Designing a minibinder against a DUF4249 family protein

The target is a DUF4249 family protein from Hymenobacter sp.

Target sequence: MYFTESMGMNVGTAIVPTFIPIDSVKYKFNNLTGSNRKAYFLTKWTDPAATTDFYRIMLHKGKPANNSETDADIRDRLFNGQPYAQVTRYRFNPNDTVTATLYHVDTLYFDFRQSIRDARNANGNPFSQPSSIHSTVRGGIGVFTVLVKDQKTLILK

Starting binder sequence: HFDFDFSDIIRKFIKILAYFLKKLKKFDAGPTKKLTQKQVKLDDDEEFEDFENIEVEVKEFKGDGIREYKVSYENVEVLFIIIFS

The two are predicted to dock like this:
Amino acid sequence: MYFTESMGMNVGTAIVPTFIPIDSVKYKFNNLTGSNRKAYFLTKWTDPAATTDFYRIMLHKGKPANNSETDADIRDRLFNGQPYAQVTRYRFNPNDTVTATLYHVDTLYFDFRQSIRDARNANGNPFSQPSSIHSTVRGGIGVFTVLVKDQKTLILK
Amino acid sequence: HFDFDFSDIIRKFIKILAYFLKKLKKFDAGPTKKLTQKQVKLDDDEEFEDFENIEVEVKEFKGDGIREYKVSYENVEVLFIIIFS
Repeated sequence: MYFTESMGMNVGTAIVPTFIPIDSVKYKFNNLTGSNRKAYFLTKWTDPAATTDFYRIMLHKGKPANNSETDADIRDRLFNGQPYAQVTRYRFNPNDTVTATLYHVDTLYFDFRQSIRDARNANGNPFSQPSSIHSTVRGGIGVFTVLVKDQKTLILK
Repeated sequence: HFDFDFSDIIRKFIKILAYFLKKLKKFDAGPTKKLTQKQVKLDDDEEFEDFENIEVEVKEFKGDGIREYKVSYENVEVLFIIIFS
């Protein structure tokens, strides 16, 4: 039985992360020509020193949509309280519109996403063994969470 | 925005999400369906305020048994992800 009708009544408590702004976004093209001319994209933000923090950074061409160019989960183990930069390989074309979305996320959502990746790597289909998925909901398997985001968009000229 | 209190906003967004879950239970959901707040009607006597920038997104991934419900307003997203077996 799905818990869809009970979600509004019994989903529990989610922790609301603080707002973390993107400090800057940058790009740089390689020195090649024609179809080999590509840019990397760099997104920089600052991790608060007082807490252990978790992030999801996404890059999209154009508007954010179902498919992203980059989707990474980041924990602040080695850079707590410091600036952090996520950088891509040379993969973006001239005149691409690139939108960076930085999510500040809670630990349970980070763990949920990690458990899906771990199950996928072990089995290929993470949802064929739902008991290995970390769940934050009652009466089923899933997550209820709040994300707080910032976004920046550049046209790569 | 440290110490920003989202509790009233999130409470309202949970009501929006519950309304869409109730309505979507009566439909076969496609891969992605987006609705504006102006298309949302509540079945209860509760009035729903018109928020121009609220987006509601429902995703269902065929064959994987995942359904994701998302309500977005400005820099806040409320997610509810259900995994079927």

All structures and effects described here come from computation, and none was measured in an experiment.

1. What happens with glutamate in place of the binder's Ile66, which rests against target Phe127, and aspartate in place of Glu74, which grazes target Lys149? The predicted effect is neutral, and the parent sequence stays. The binder repositions, but both contacts persist, suggesting that position 66 can meet the aromatic ring without being fully hydrophobic.

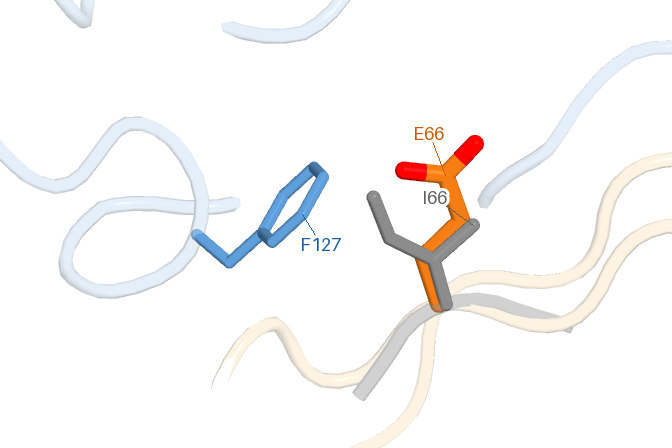
Glutamate in place of Ile66 near target Phe127, with the old side chain gray, the new one orange and target residues blue. In every panel, a dashed line is a polar contact in that particular model; the description keeps to bonds found in a majority of the models.

2. How does the binder fare with proline in place of Glu57, tyrosine in place of Asp64, isoleucine in place of Phe80 and valine in place of Ile81? On the target, Glu57 brushes Asn66, Asp64 meets Phe127, Phe80 lies against Met7, Val11, Val137 and Phe144, and Ile81 touches Phe112 and Val143. The variant underperforms in silico and is dropped. No reliable binding arrangement emerges. Smaller side chains at 80 and 81 may leave gaps, or proline may disrupt the binder's second strand.

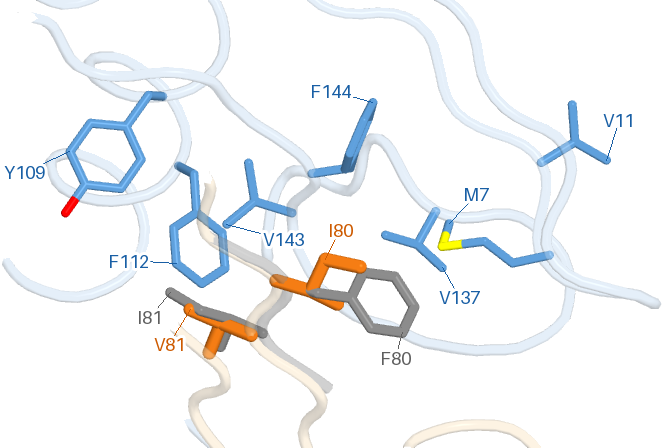
Isoleucine in place of Phe80 and valine in place of Ile81, with target Met7, Val11, Phe112, Val137, Val143 and Phe144.

3. What about leucine in place of Phe2, glutamate in place of Ile66, leucine in place of Glu77 and phenylalanine in place of Leu79? Phe2 skims target Phe19, and Ile66 meets target Phe127. Glu77 hydrogen-bonds to the target's Tyr103 and forms a salt bridge with its Lys149, while Leu79 contacts its Tyr109, Thr145 and Leu147. This set is computed to be strongly unfavorable and is discarded. The binder cannot be placed with confidence. Since Glu66 is tolerated in variant 1, likelier causes are the loss of Glu77's polar bonds or crowding at 79.

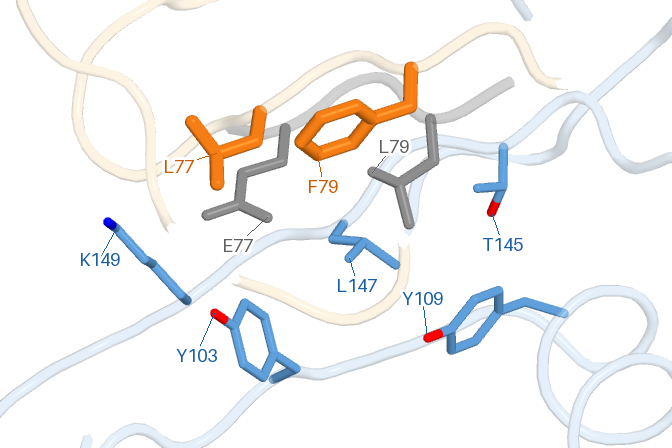
Leucine in place of Glu77 and phenylalanine in place of Leu79, with target Tyr103, Tyr109, Thr145, Leu147 and Lys149.

4. What follows from alanine in place of Ile14, glutamine in place of Leu17, isoleucine in place of Val76 and leucine in place of Ile82? Ile14 and Leu17, in the binder's first helix, touch target Phe144 and Met7, respectively. In its last strand, Val76 grazes target Val146 and Leu147, and Ile82 grazes target Ile141. The predicted effect is positive, and this becomes the parent sequence. Ala14 loses contact and Ile76 remains peripheral, while Gln17 reaches target Phe3 and Leu82 reaches target Asn10. Binder Ile10 and Phe13 now meet target Met1 and Phe3, so the gain may reflect a reseated helix.

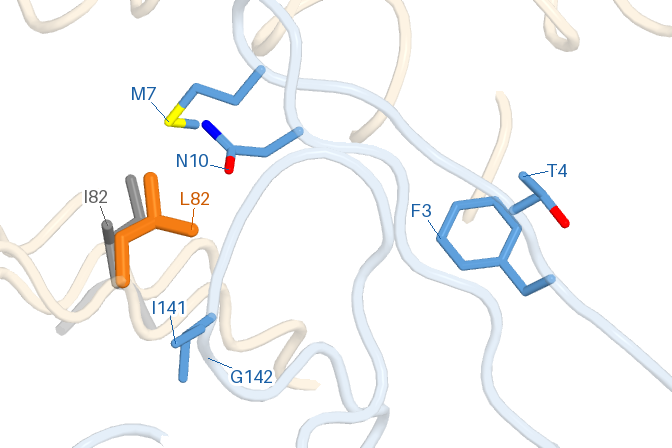
Leucine in place of Ile82, with target Phe3, Thr4, Met7, Asn10, Ile141 and Gly142.

5. Consider histidine in place of Lys59, which brushes target Asn66, and asparagine in place of Phe80, which now touches target Ser6, Met7, Asn10, Val137 and Phe144. What is the result? The pair is predicted to diminish binding and is set aside. His59 makes no lasting contact, Asn80 only skims target Val143 and Phe144, and the binder moves. A small polar amide probably suits this largely hydrophobic site poorly.

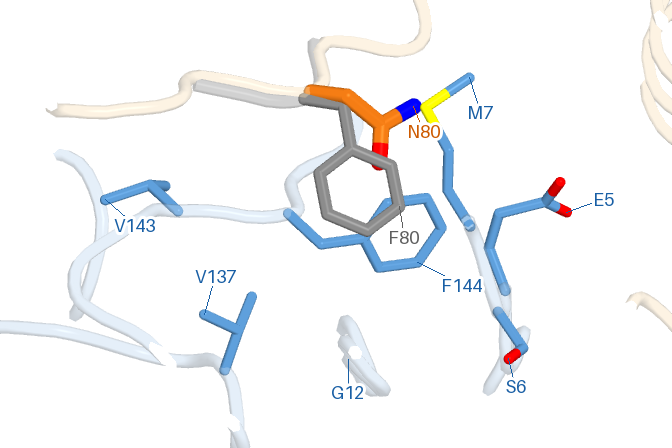
Asparagine in place of Phe80, with target Glu5, Ser6, Met7, Val137, Val143 and Phe144.

6. What comes of serine in place of Gly30, a loop residue with no regular target contact, and isoleucine in place of Tyr69, which lies against target Met7? The variant is predicted to be neutral, leaving the parent sequence unchanged. Despite some movement of the binder, Ile69 still meets Met7, which apparently accepts an aliphatic neighbor as well as an aromatic one.

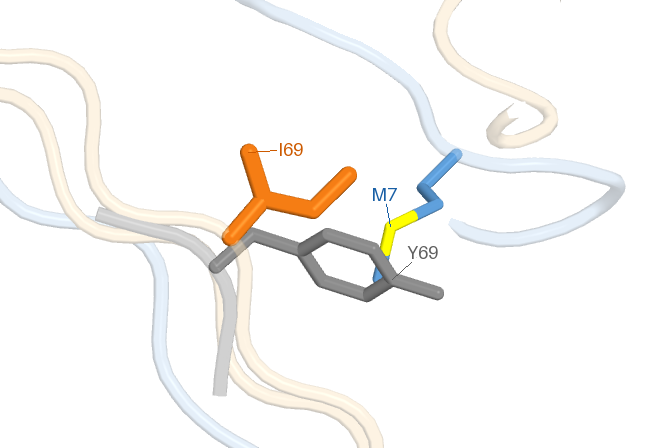
Isoleucine in place of Tyr69, beside target Met7.

7. How does the first helix respond to histidine in place of Phe6, which touches target Thr18, and valine in place of Phe20, which touches target Glu5? The variant performs about like its parent in silico and is not kept. His6 retains Thr18 and hydrogen-bonds to the backbone of target Val16, whereas Val20 hardly reaches Glu5. Gains and losses may cancel.

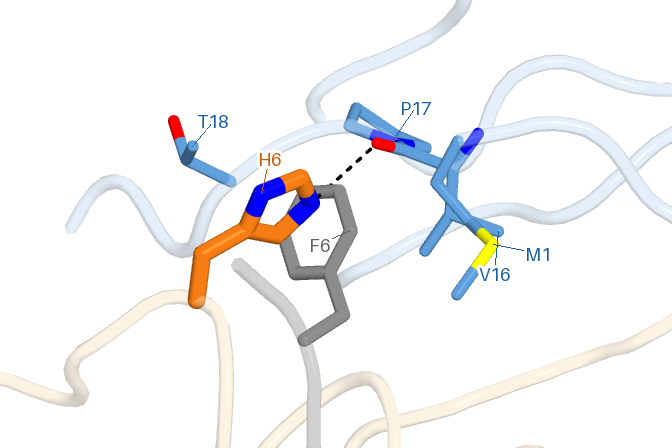
Histidine in place of Phe6, with target Met1, Val16, Pro17 and Thr18.

8. What is the effect of glycine in place of Lys41, in the second helix and without a stable target contact, and leucine in place of Phe80, which sits between the target's Met7 region and Phe144? Little change is predicted, so the parent sequence stands. The binder shifts, and Leu80 keeps only Phe144. Leucine's hydrophobicity may suffice here, but the contacts do not explain why losing the rest costs so little.

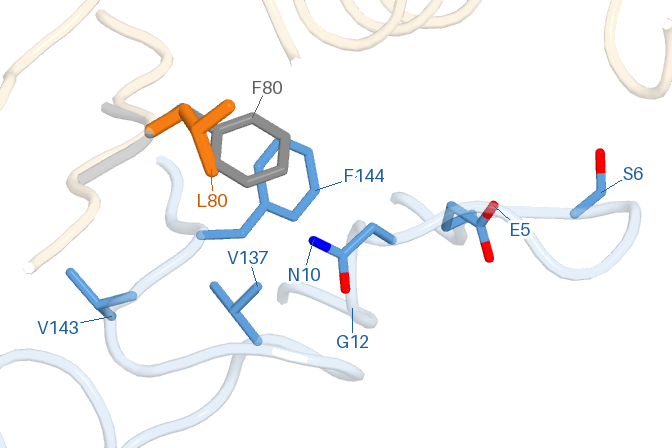
Leucine in place of Phe80, with target Glu5, Ser6, Asn10, Val137, Val143 and Phe144.

9. What about leucine in place of Phe13, which contacts target Phe3, Val16 and Val146, and isoleucine in place of Glu57, which grazes target Asn66? The pair is predicted to boost binding greatly and is carried forward. Leu13 keeps the same partners, and Ile57 has no regular contact. Binder Ile9 now reaches target Thr18, while binder Gln17 and Asn75 gain hydrogen bonds to target Glu5 and the Lys149 backbone. Leucine may let the helix settle more snugly, though isoleucine could also help by stabilizing its own strand.

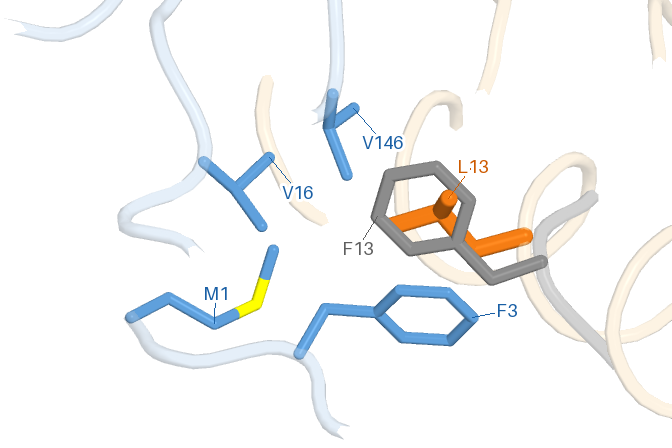
Leucine in place of Phe13, with target Met1, Phe3, Val16 and Val146.

10. How does the last strand take valine in place of Ile81, which touches target Phe112 and Val143, and lysine in place of Leu82, which touches target Asn10? The predicted effect is negative, and neither replacement is kept. Val81 preserves its backbone hydrogen bond to Val143 but loses Phe112. Lys82 hydrogen-bonds to target Asn10 and the Met7 backbone, which seemingly does not offset the lost hydrophobic contact.

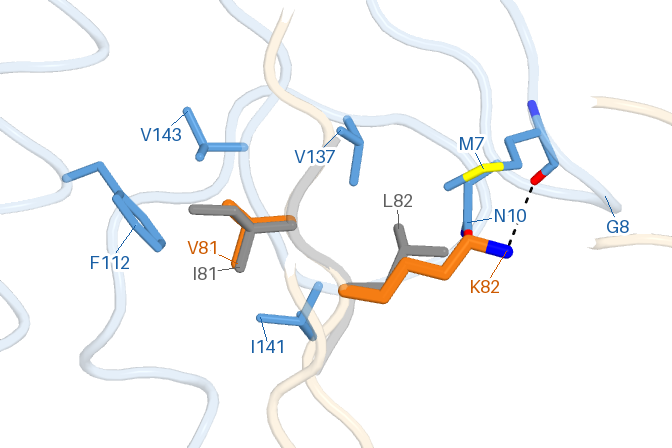
Valine in place of Ile81 and lysine in place of Leu82, with target Met7, Asn10, Phe112 and Val143.

11. What happens with glutamine in place of Phe6, methionine in place of Ile9, glutamine in place of Leu13 and isoleucine in place of Leu24? On the target, Phe6 touches Met1 and Thr18, Ile9 touches Thr18 and Val148, Leu13 touches Phe3, Val16 and Val146, and Leu24 skims Ser6 and Gly8. The variant is predicted to be highly deleterious and is rejected. Gln6 and Met9 lose Thr18, Gln13 retains only Phe3, and Ile24 grazes target Met7. The hydrogen bond from binder Gln17 to target Glu5 also disappears. Making this helix face more polar probably loosens its fit.

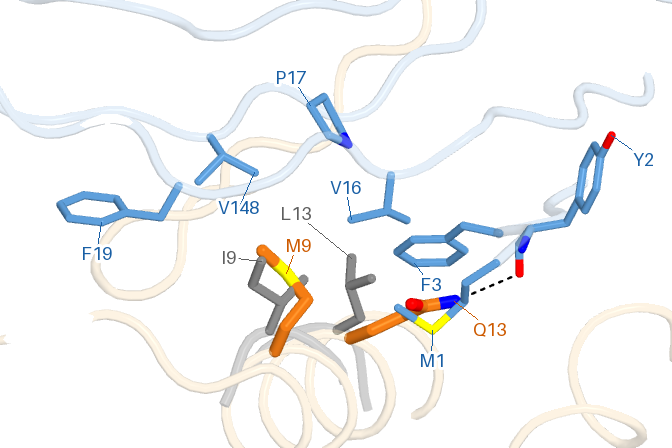
Methionine in place of Ile9 and glutamine in place of Leu13, with target Met1, Phe3, Val16 and Val148.

12. And arginine in place of Phe20, which rests on target Glu5, with glutamine in place of Leu24, which lightly meets target Ser6 and Gly8? This variant underperforms badly in silico, and the parent sequence remains. Rather than pairing with Glu5, Arg20 hydrogen-bonds to the backbone of target Pro17, and Gln24 loses contact. The altered arrangement brings binder Asp8 near the like-charged Glu5. Nonpolar residues at this end of the helix may help hold it in position.

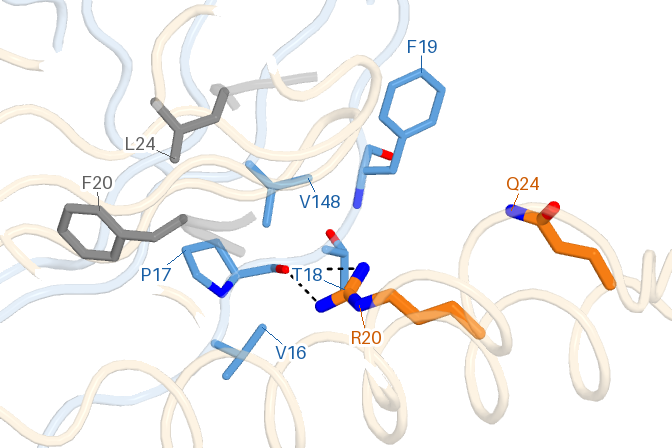
Arginine in place of Phe20 and glutamine in place of Leu24, with the old binder overlaid on the new pose near target Val16, Pro17, Thr18, Phe19 and Val148.

13. What results from phenylalanine in place of Leu13 and methionine in place of Phe80? Leu13 meets target Phe3, Val16 and Val146, and Phe80 is now surrounded by target Glu5, Ser6, Met7, Asn10, Val11, Gly12, Val137 and Phe144. The combination is computed to be very unfavorable and is dropped. The binder moves, Phe13 has no persistent partner, and Met80 holds only Met7 and Phe144. Either replacement could be responsible, by reversing part of variant 9 or by underfilling the site around position 80.

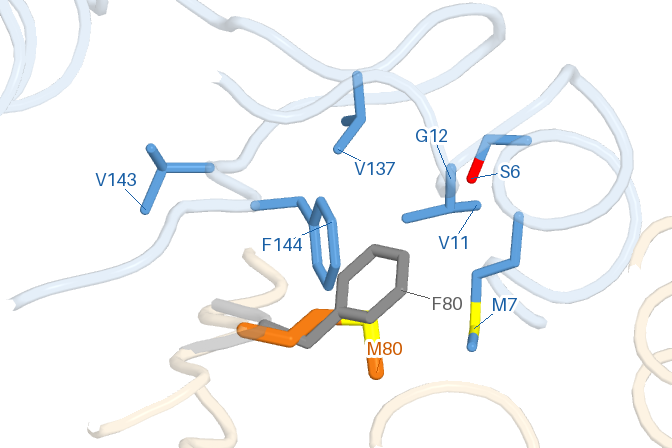
Methionine in place of Phe80, with target Ser6, Met7, Val11, Gly12, Val137 and Phe144.

14. How about valine in place of Ile10, which touches target Met1, and threonine in place of Asp64, a loop residue against target Phe127? The pair is predicted to be beneficial and becomes the parent sequence. Both contacts persist, while binder Leu82 gains target Val137 and binder Leu13 loses target Val146. Uncharged threonine may suit the aromatic ring better than aspartate, but the contacts do not settle which replacement helps.

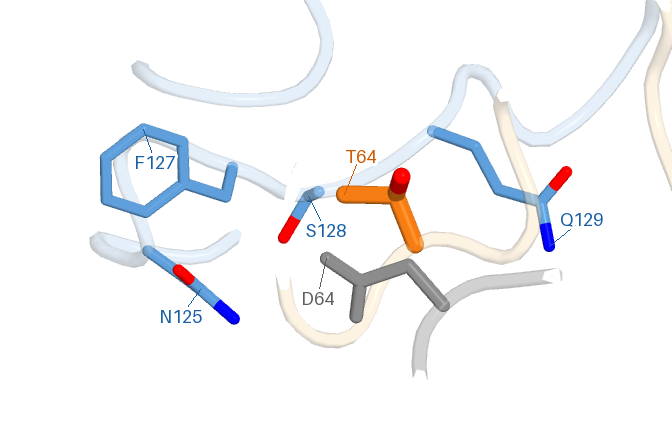
Threonine in place of Asp64, with target Asn125, Phe127, Ser128 and Gln129.

15. What is the effect of histidine in place of Asn75, which hydrogen-bonds to the backbone of target Lys149, and leucine in place of Phe80, enclosed by the target's Glu5 to Gly12 stretch, Val137 and Phe144? The predicted effect is strongly negative, so the parent sequence is retained. His75 keeps those bonds and reaches target Phe19, but Leu80 holds only Phe144, and the first helix loses target Met1 and Thr18 as the binder moves. Leucine is tolerated in variant 8, so the ring may matter more now that it is more fully enclosed, or histidine may share the blame.

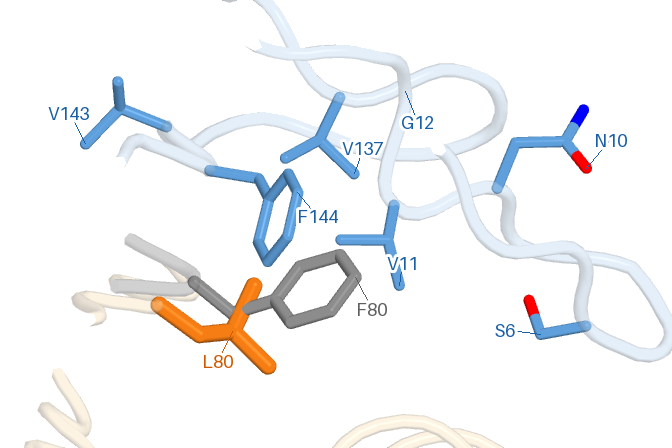
Leucine in place of Phe80, with target Ser6, Asn10, Val11, Gly12, Val137 and Phe144.

The best design is variant 14, which also carries the replacements of variants 4 and 9. It far outperforms the starting binder in silico, and its interface is predicted with confidence.

Final binder sequence: HFDFDFSDIVRKLAKIQAYFLKKLKKFDAGPTKKLTQKQVKLDDDEEFEDFENIEVIVKEFKGTGIREYKVSYENIEVLFILIFS

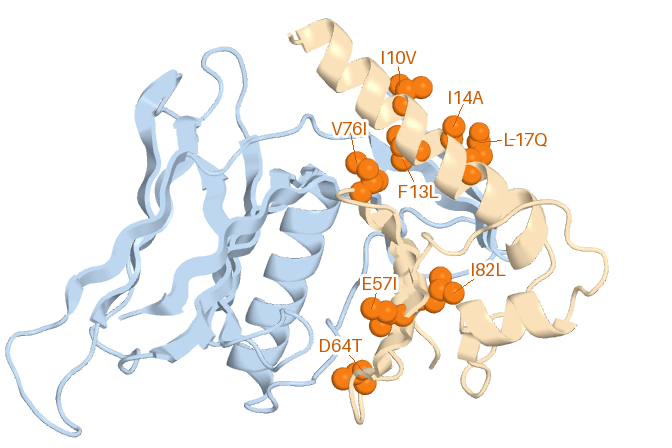
The whole final complex, with the target pale blue, the binder pale orange and side chains that differ from the start as orange spheres.

The predictions favor a binder whose last strand pairs, through the backbone at positions 75, 77, 79, 81 and 83, with the target's Ile141 to Lys149 stretch. Along it, they favor glutamate at 77 for target Tyr103 and Lys149, leucine at 79 for target Leu147, a broad aromatic ring at 80 between target Met7 and Phe144, and isoleucine at 81 to reach target Phe112.

On the first helix, the preferred pattern is compact hydrophobic side chains at 9, 10 and 13 facing target Thr18, Met1, Phe3 and Val16, glutamine at 17 to hydrogen-bond with target Glu5, and nonpolar residues at 20 and 24. Threonine at 64 appears to suit target Phe127, and positions 66 and 69 seem more permissive. Because the replacements come in groups, these preferences are inferences. The predictions argue against removing the charge at 77, shrinking 80 or 81, and putting polar side chains at 13, 20 and 24.